An arginine on a strand of cyanobacterial bS6, a protein of the small ribosomal subunit, meets the starting antibody in two ways: its charge pairs with an aspartate, and two phenylalanine rings lie against its side chain. The site around it includes a hydrophobic patch, an exposed strand edge and a helix.

The target sequence: MSNNYEMMYILRPDLSEEQVQEVSSKYKTMLQDSGASDLQVQVRGKRHLAYPIQNFNDGIYIQVNYKADGSQIKAVERDMRLGEMVIRYLTMKLDAEPIALEADAPPSEPAAPGA

The starting antibody Fv: VH: EVQLVESGGGLVQPGGSLRLSCAASGFTFSRYSMNWVRQAPGKGLEWVGEIDNFMGKTTTHYAESVKGRFTISRDDSKNSLYLQMNSLKTEDTAVYYCARLNLFYSIDGNSGDPESPWGQGTTVTVSS VL: DIVMTQTPLSLSVTPGQPASISCKSSQSLRLFPNLDALNWVLQKPGQSPQRLIYEVSKRSSGVPDRFSGSGSGTDFTLKISRVEAEDVGVYYCMQSYSLATFGQGTKLEIK

Computed backbone of the complex, before any changes:
Amino acid sequence: MSNNYEMMYILRPDLSEEQVQEVSSKYKTMLQDSGASDLQVQVRGKRHLAYPIQNFNDGIYIQVNYKADGSQIKAVERDMRLGEMVIRYLTMKLDAEPIALEADAPPSEPAAPGA
Amino acid sequence: EVQLVESGGGLVQPGGSLRLSCAASGFTFSRYSMNWVRQAPGKGLEWVGEIDNFMGKTTTHYAESVKGRFTISRDDSKNSLYLQMNSLKTEDTAVYYCARLNLFYSIDGNSGDPESPWGQGTTVTVSS
Amino acid sequence: DIVMTQTPLSLSVTPGQPASISCKSSQSLRLFPNLDALNWVLQKPGQSPQRLIYEVSKRSSGVPDRFSGSGSGTDFTLKISRVEAEDVGVYYCMQSYSLATFGQGTKLEIK
């Protein structure tokens, strides 16, 4: 039983390109090792935040789309919450539509944030 | 069949107001940031502003030349983007385009050619 | 704001000859190793803008292979190997590293 998920997270803006790659690879591997498949990792760009987060005014936006049973989310989001590189995150469960850059999808429901 | 269609342009006096609309079709409108870009007669392209839905929050950003006078909004249930223009000046005279400019840059995965649609534009003329 | 500077601002080319347009950004556009957020947009006379190139060198669907992009960091180039009459218009570089900004445009004409 597999669902489509979309995880978005914001990294500190002061990371090098290599650090961004390292962090994004870490979370990709964590998801894969926990049974996620069909992973698509996308960089959405460096954006000004609507309000400062941890005294940062900008962040690097990463999106990960994947198929999984959902058991992976809690551990990944806990690592993000406890670490120093990710300043914001959210995972959404999507209906069974193509991920990112595709036509209209049915309404999706948010997945619970990590505990 | 991805389409953006602007409407609402017209002639208005300085100090006046006008509301532009953009109807989107053929893509999941709510998942993308949307932009307004304008082009004054004989001039280049000028970004006006952006509205994005990210992490369940709607955020807007504006070019300094329009900040405080223009407001971007969206209605995802109607696949519609709006630009409310207040306190219009003669330098706001331009063709206004709605466009999807923000692309997801795939670094791992199977995304095809990401689309970047522009509308046909709607003309705003601000003169006495 | 990221300032995008194009040169030349006007270009007159004999049909069949190459053309080259330079774009410089005020800061690096690199988002990820080997990924720079630089696009080229063409506005043909009387038409809406259309994207030609994304990620520096990737052609949008339907764009002929005589168009090629190159560069990294802050310096980027659009080349047309053999200019045709249908290539006339104004070419803009546009960064999508953050909130979009455009170069001034390069008007390409046939002489």
């Amino acid at each position: 039983m597999s669902n489509n998920y979309e995880m978005m997270y914001i990294l500190r803006p002061d990371l090098s390109e290599e650090q961004v790659q390292e962090v994004s690879s870490k979370y990709k591997t964590m998801l894969q090792d926990s049974g996620a498949s069909d992973l698509q990792v996308q960089v959405r760009g460096k954006r000004h935040l609507a309000y400062p987060i941890q005294n940062f005014n900008d962040g690097i936006y990463i999106q990960v789309n994947y198929k999984a049973d959902g058991s992976q989310i809690k551990a990944v989001e806990r690592d993000m919450r406890l670490g120093e590189m990710v300043i914001r995150y959210l995972t959404m469960k999507l209906d069974a539509e193509p991920i990112a850059l595709e036509a209209d999808a049915p309404p999706s429901e948010p997945a619970a944030p990590g505990a | 069949e991805v389409q953006l269609v602007e409407s609402g342009g017209g002639l208005v006096q300085p100090g006046g107001s006008l509301r532009l609309s953009c109807a989107a079709s053929g893509f999941t409108f709510s998942r993308y940031s949307m932009n307004w870009v304008r082009q004054a007669p004989g001039k280049g392209l000028e970004w006006v502003g952006e509205i994005d839905n990210f992490m369940g929050k709607t955020t807007t950003h504006y070019a300094e030349s329009v900040k405080g006078r223009f407001t971007i909004s969206r209605d995802d249930s109607k696949n519609s983007l709006y630009l409310q223009m207040n306190s219009l000046k003669t330098e706001d005279t331009a063709v206004y385009y709605c466009a999807r400019l923000n692309l997801f840059y795939s670094i791992d995965g199977n995304s095809g050619d990401p689309e970047s649609p522009w509308g046909q534009g709607t003309t705003v003329t601000v003169s006495s | 704001d990221i300032v995008m500077t194009q040169t030349p601002l006007s270009l007159s080319v004999t049909p069949g000859q190459p053309a080259s347009i330079s774009c410089k950004s005020s800061q690096s556009l690199r988002l990820f190793p080997n990924l720079d957020a630089l696009n080229w947009v063409l506005q043909k006379p009387g038409q809406s803008p259309q994207r030609l190139i994304y990620e520096v060198s990737k052609r949008s669907s339907g764009v002929p292979d005589r168009f090629s992009g190159s560069g990294s960091g802050t310096d980027f180039t659009l080349k047309i190997s053999r200019v045709e009459a249908e290539d006339v218009g104004v070419y803009y570089c546009m960064q999508s590293y953050s909130l979009a900004t455009f170069g001034q445009g390069t008007k390409l004409e046939i002489k």

Every structure and binding outcome here comes from computation, and none has been measured. Numbering runs sequentially along each chain. Antibody residues carry a VH or VL label, and unlabelled residues belong to the target. Each variant is built on the best design so far, the incumbent, and compared with it.

We begin with VH methionine 55 to phenylalanine and VL phenylalanine 32 to isoleucine. The methionine, in CDR-H2, covers a patch of Met8, Tyr9, Ile10, Arg88, Tyr89 and Leu90, while the CDR-L1 ring touches Val20, Gln21 and Val43. This variant is a stronger predicted binder and becomes the incumbent. VH Phe55 keeps the whole patch and adds Tyr61, while VL Ile32 gives up Val43. A ring plausibly fills the largely hydrophobic patch better, though either mutation could be responsible.

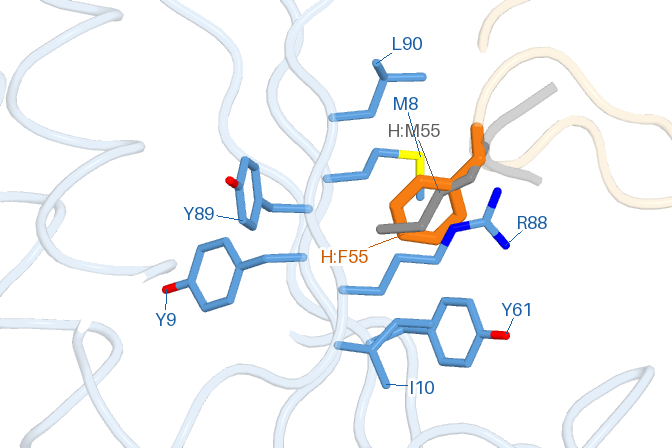
VH methionine 55 to phenylalanine beside Met8, Tyr61 and Leu90, with the old side chain gray, the new one orange and target residues blue. The close-ups each come from a single predicted structure, whose polar contacts are dashed; the description keeps to bonds found in a majority of the models.

Next, in CDR-H3, come VH phenylalanine 104 to tyrosine and VH glycine 112 to leucine. The phenylalanine rests on Gln42 and Arg44, and the glycine has no steady partner. The result is a stronger predicted hit, so both mutations stay. VH Tyr104 touches Gln42, VH Leu112 grazes Gln40 and Leu101, and the shifted pose lets VH Arg31 pair with Glu6. A hydroxyl may suit these polar surroundings.

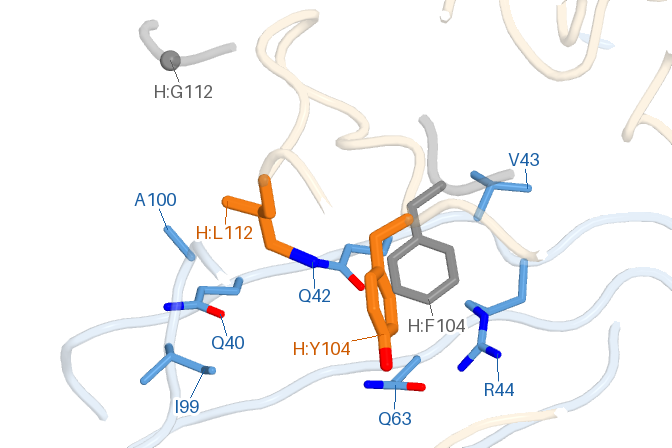
VH phenylalanine 104 to tyrosine and VH glycine 112 to leucine, with Gln40, Gln42 and Arg44.

VH asparagine 53 to lysine and VH lysine 57 to glycine alter CDR-H2 residues that have no lasting target contact. Modelled affinity climbs, and both are carried forward. VH Lys53 only brushes Met8 and Arg44, VH Gly57 stays unengaged, and framework residue VH His61 now reaches Arg47. Direct contacts explain little, so the loop may simply settle better.

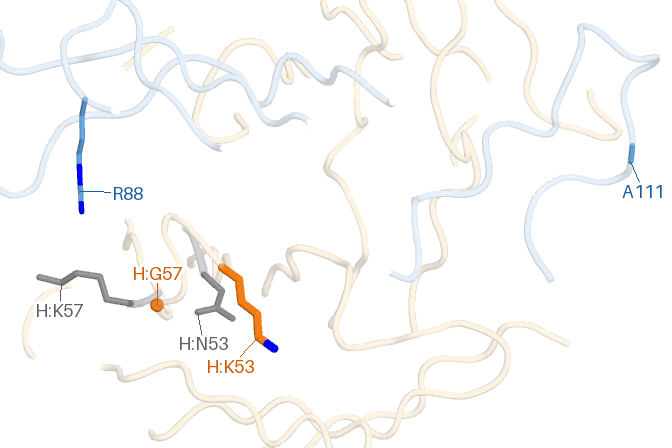
VH asparagine 53 to lysine and VH lysine 57 to glycine, with Arg88 and Ala111.

VH tyrosine 104 to tryptophan enlarges a ring now lying against Gln42, Arg44 and Leu101, while VL serine 98 to isoleucine changes a CDR-L3 neighbor of Lys46. The variant is predicted to perform worse than the incumbent. VL Ile98 keeps Lys46, but VH Trp104 loses Leu101, and VH Ser33 loses its hydrogen bond to Arg44. The bigger ring may fit awkwardly.

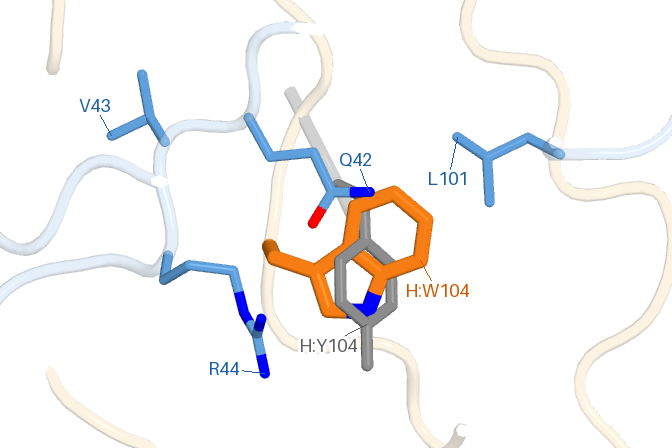
VH tyrosine 104 to tryptophan, with Gln42, Arg44 and Leu101.

VH arginine 31 to leucine changes a CDR-H1 contact with Leu101, and VL proline 33 to isoleucine changes one with the helix at Glu17, Glu18 and Gln21. Put simply, the modelled antibody sticks far less tightly. VH Leu31 moves to Pro98 and Ala100, VL Ile33 merely skims the helix, and VH Ile107 loses its backbone hydrogen bond to Val41. Proline's rigidity may help hold CDR-L1 in place.

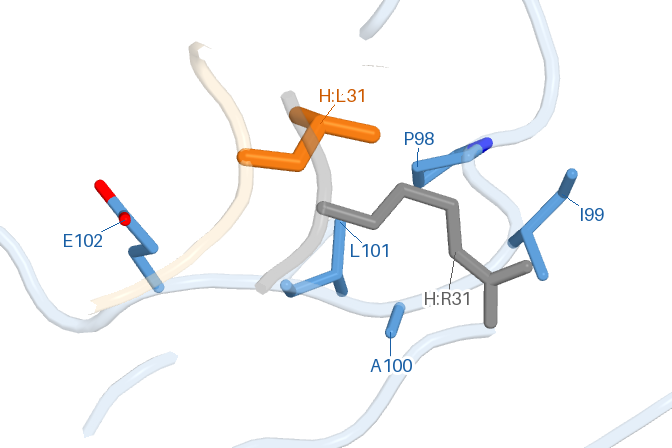
VH arginine 31 to leucine, with Pro98, Ala100 and Leu101.

The same helix-facing mutation, VL proline 33 to isoleucine, now accompanies VH phenylalanine 55 to glycine on the hydrophobic patch. This is a much weaker predicted binder. VH Gly55 hardly reaches Met8 and Leu90, and VL Ile33 retains only Glu18. Uncovering the patch is probably costly, but the proline's loss may contribute too.

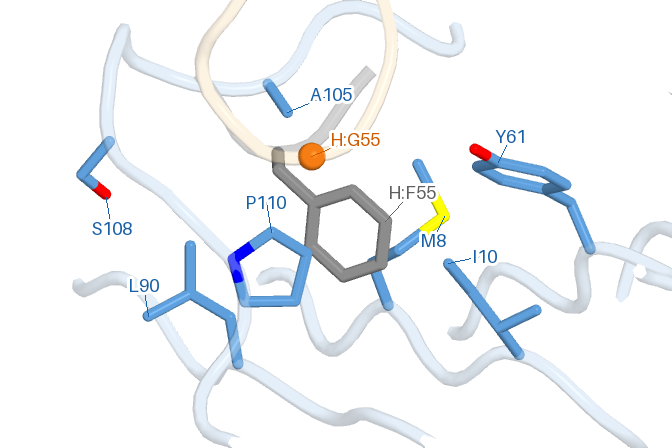
VH phenylalanine 55 to glycine, with Met8, Ile10, Tyr61 and Leu90.

VH phenylalanine 55 to leucine and VH tyrosine 104 to glutamate replace the ring on the patch and the ring against Gln42, Arg44 and Leu101. The computed hit is far weaker than the incumbent. VH Leu55 holds only Arg88, Tyr89 and Leu90, and VH Glu104 only Gln42. Neither seems to match the broad surface of an aromatic ring.

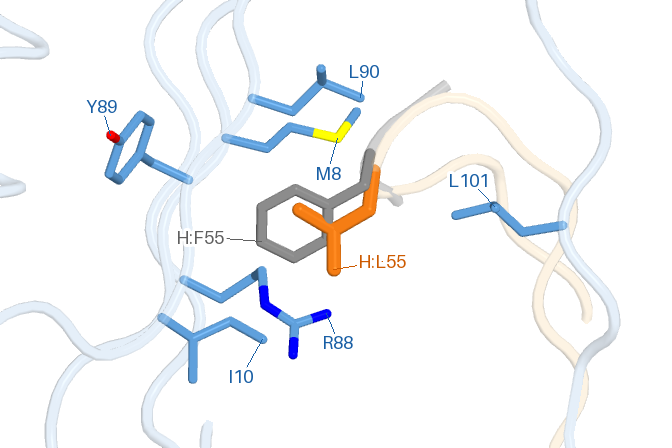
VH phenylalanine 55 to leucine, with Arg88, Tyr89 and Leu90, and the old binder overlaid on the new pose.

VH lysine 53 to asparagine and VL isoleucine 32 to phenylalanine restore starting residues. The lysine lightly touches Met8 and Arg44, and the isoleucine sits on Val20 and Gln21. Predicted affinity drops sharply. VH Asn53 grazes Arg44, VL Phe32 trades Gln21 for Val43, and contacts elsewhere with Tyr9, Arg44 and Arg47 disappear. One or both positions may help set the overall pose.

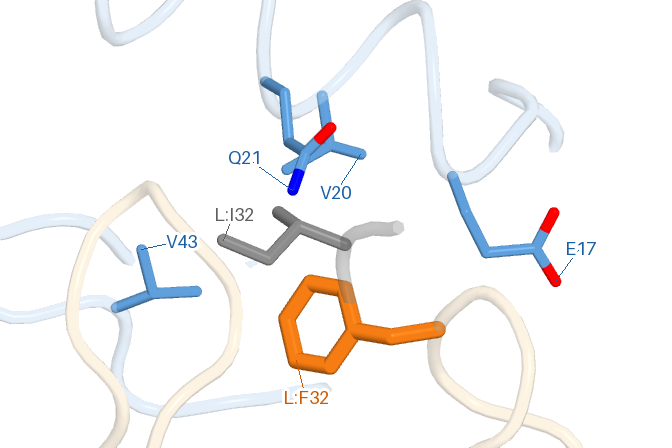
VL isoleucine 32 to phenylalanine, with Val20, Gln21 and Val43.

VH isoleucine 107 to alanine trims a residue that touches Ser24 and Val41 and bonds to the latter's backbone. It comes with VL serine 60 to isoleucine, at a CDR-L2 position with no steady contact. In the prediction, this variant performs about on par with the incumbent, which stays. VH Ala107 still touches Val41, but its backbone now bonds to Gln21, perhaps offsetting the losses. VL Ile60 remains unengaged.

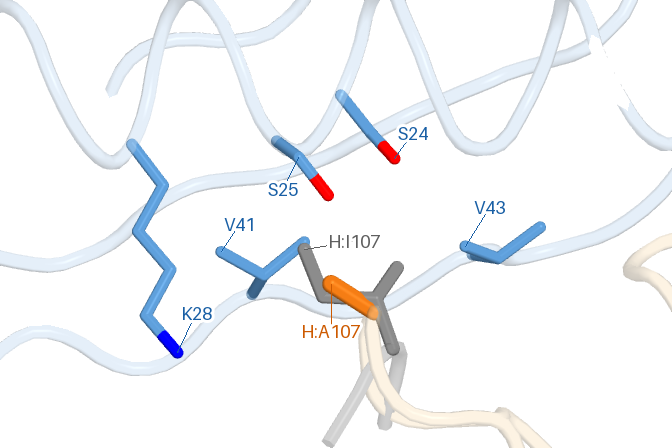
VH isoleucine 107 to alanine, with Ser24, Lys28 and Val41.

In CDR-H2, VH phenylalanine 54 to glutamine joins VH glycine 56 to alanine. The ring lies among Met8, Arg44, Arg47 and Tyr61, and the glycine brushes Met92. The antibody is expected to stick much less tightly. VH Gln54 has no steady contact, while VH Ala56 meets Arg88. Lost aromatic packing is a likely cause, though the loop may also need glycine's flexibility.

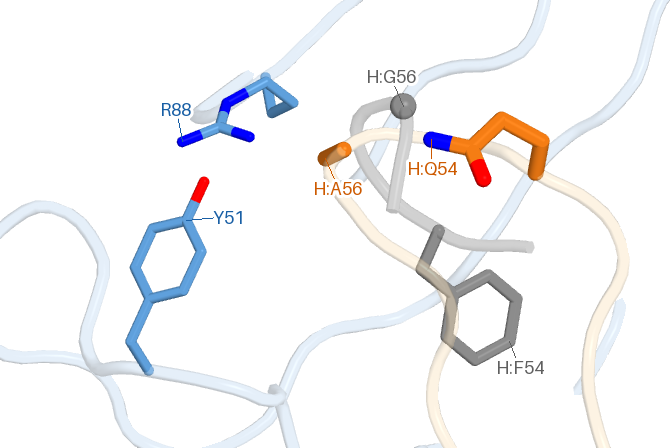
VH phenylalanine 54 to glutamine and VH glycine 56 to alanine, with Tyr51 and Arg88, and the old binder overlaid on the new pose.

VH glutamate 50 to tyrosine changes the salt-bridge partner of Arg47, and VL serine 98 to threonine changes a contact with Lys46. The variant is a far weaker binder in the model. VH Tyr50 lies against Arg47 and hydrogen-bonds to it, VL Thr98 bonds to the Lys46 backbone, and VL Leu99 leaves Arg47. The new hydrogen bonds apparently cannot replace the charge pair.

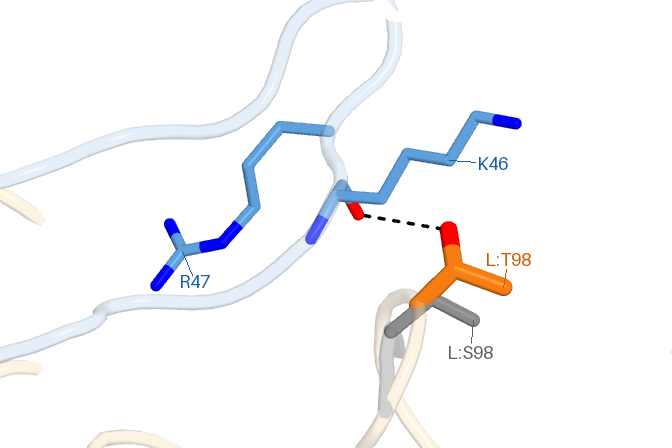
VL serine 98 to threonine, with Lys46 and Arg47.

VH phenylalanine 54 to tyrosine adds a hydroxyl to the ring beside Arg44 and Arg47, while VL tyrosine 97 to arginine replaces a ring resting on Lys46. This gives a weaker predicted hit. VH Tyr54 loses Arg47. VL Arg97 keeps a backbone hydrogen bond to Lys46 but brings positive charge close to it, which probably causes repulsion.

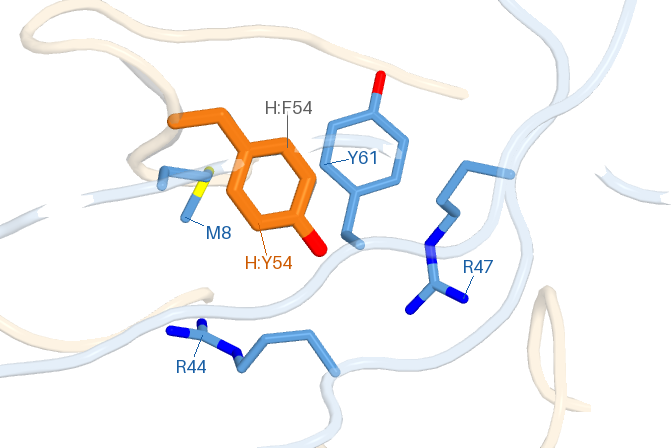
VH phenylalanine 54 to tyrosine, with Met8, Arg44, Arg47 and Tyr61.

VH threonine 28 to arginine, at a position just reaching Ile99, is paired with VH phenylalanine 55 to leucine on the patch. Computed affinity slips below the incumbent's. VH Arg28 finds no steady partner, and VH Leu55 misses Tyr9 and Tyr61, suggesting that leucine is too small to span the patch.

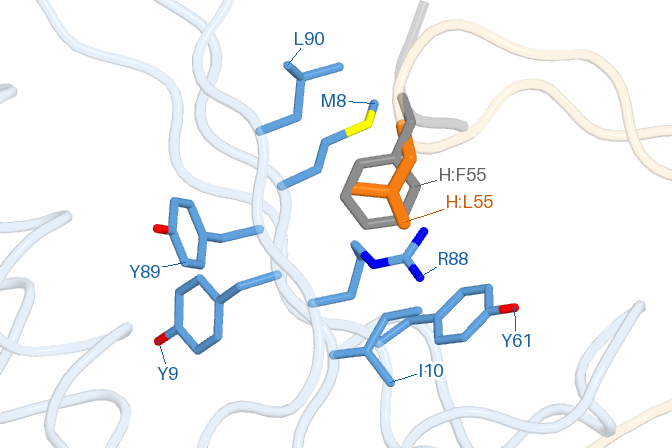
VH phenylalanine 55 to leucine, with Met8, Tyr9 and Tyr61.

VH arginine 31 to phenylalanine and VL tyrosine 97 to tryptophan alter the contacts with Leu101 and Lys46, respectively. The variant is predicted to perform far worse. VL Trp97 keeps both its packing and its backbone bond, but VH Phe31 loses touch with the target. Arginine's flexible reach may matter, although that loss hardly explains so large a drop.

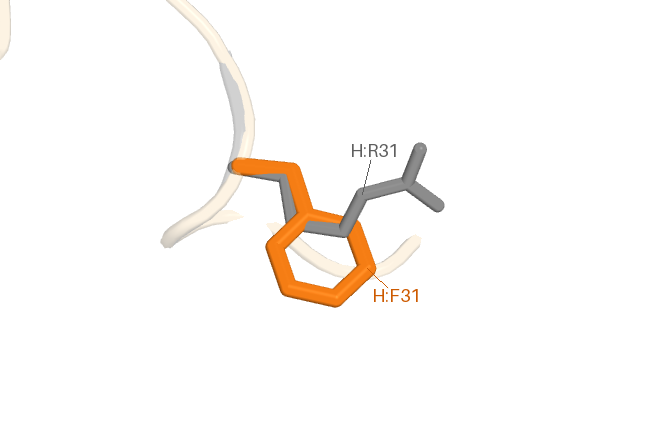
VH arginine 31 to phenylalanine, with the old binder overlaid on the new pose and no target residue near enough to draw.

VH phenylalanine 55 to leucine returns to the patch alongside VL leucine 31 to phenylalanine, at a position touching Val43. Together they make the modelled antibody stick less tightly. VL Phe31 adds Gly45, but VH Leu55 again lacks Tyr9 and Tyr61. Every variant with this leucine falls behind, which implicates it without isolating it.

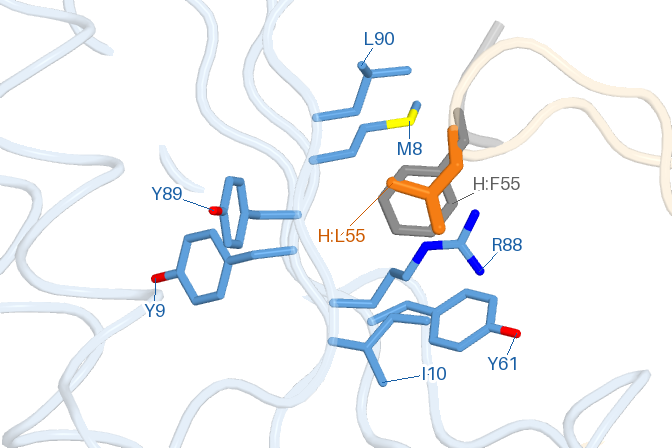
VH phenylalanine 55 to leucine, with Tyr9, Ile10, Tyr61 and Tyr89.

VH tyrosine 105 to glutamine changes a residue bonded backbone to backbone with Val43, and VL arginine 30 to asparagine shortens one lying against Glu17. This is a weaker predicted binder. VH Gln105 preserves the bond, while VL Asn30 scarcely reaches Glu17. A long, positive side chain may better suit that acidic part of the helix.

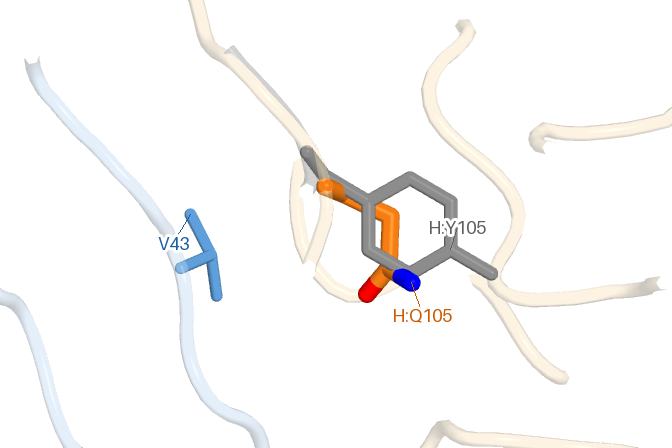
VH tyrosine 105 to glutamine, with Val43.

The best design is therefore the third variant, which carries VH Lys53, VH Phe55, VH Gly57, VH Tyr104, VH Leu112 and VL Ile32. It is predicted to bind far better than the start, with a confidently modelled interface.

Its sequence: VH: EVQLVESGGGLVQPGGSLRLSCAASGFTFSRYSMNWVRQAPGKGLEWVGEIDKFFGGTTTHYAESVKGRFTISRDDSKNSLYLQMNSLKTEDTAVYYCARLNLYYSIDGNSLDPESPWGQGTTVTVSS VL: DIVMTQTPLSLSVTPGQPASISCKSSQSLRLIPNLDALNWVLQKPGQSPQRLIYEVSKRSSGVPDRFSGSGSGTDFTLKISRVEAEDVGVYYCMQSYSLATFGQGTKLEIK

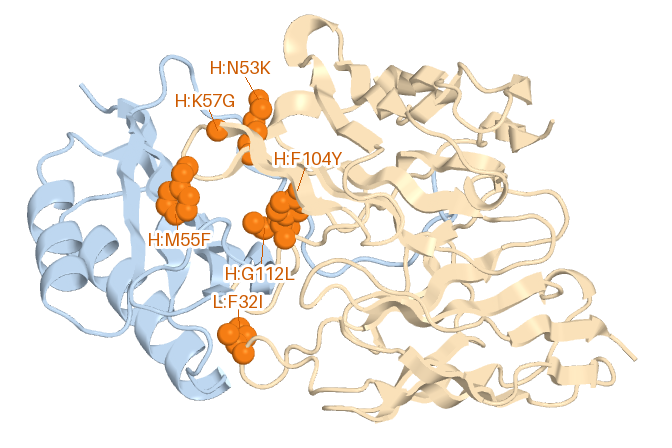
The whole final complex, with the target pale blue, the binder pale orange and side chains that differ from the start as orange spheres.

The predictions favor an aromatic core: VH Phe55 across the patch from Met8 to Leu90, VH Phe54 against Arg44, Arg47 and Tyr61, and VH Tyr104 beside Gln42 and Leu101. Acidic residues meet the target's positive charges, with VH Glu50 at Arg47 and the untested VH Asp108 at Lys28. Backbone hydrogen bonds from VH Tyr105 and VL Tyr97 hold the strand at Val43 and Lys46, while VH position 107 appears to tolerate a smaller side chain. On the helix, the favored set is a long VL Arg30, an aliphatic VL Ile32 and a rigid VL Pro33.

Because the mutations come in pairs, lessons about single positions remain inferences. With that caveat, the predictions favor keeping VH Arg31 and VH Lys53, and they disfavor shrinking or enlarging the core rings, giving up the salt bridge to Arg47, or placing positive charge beside Lys46.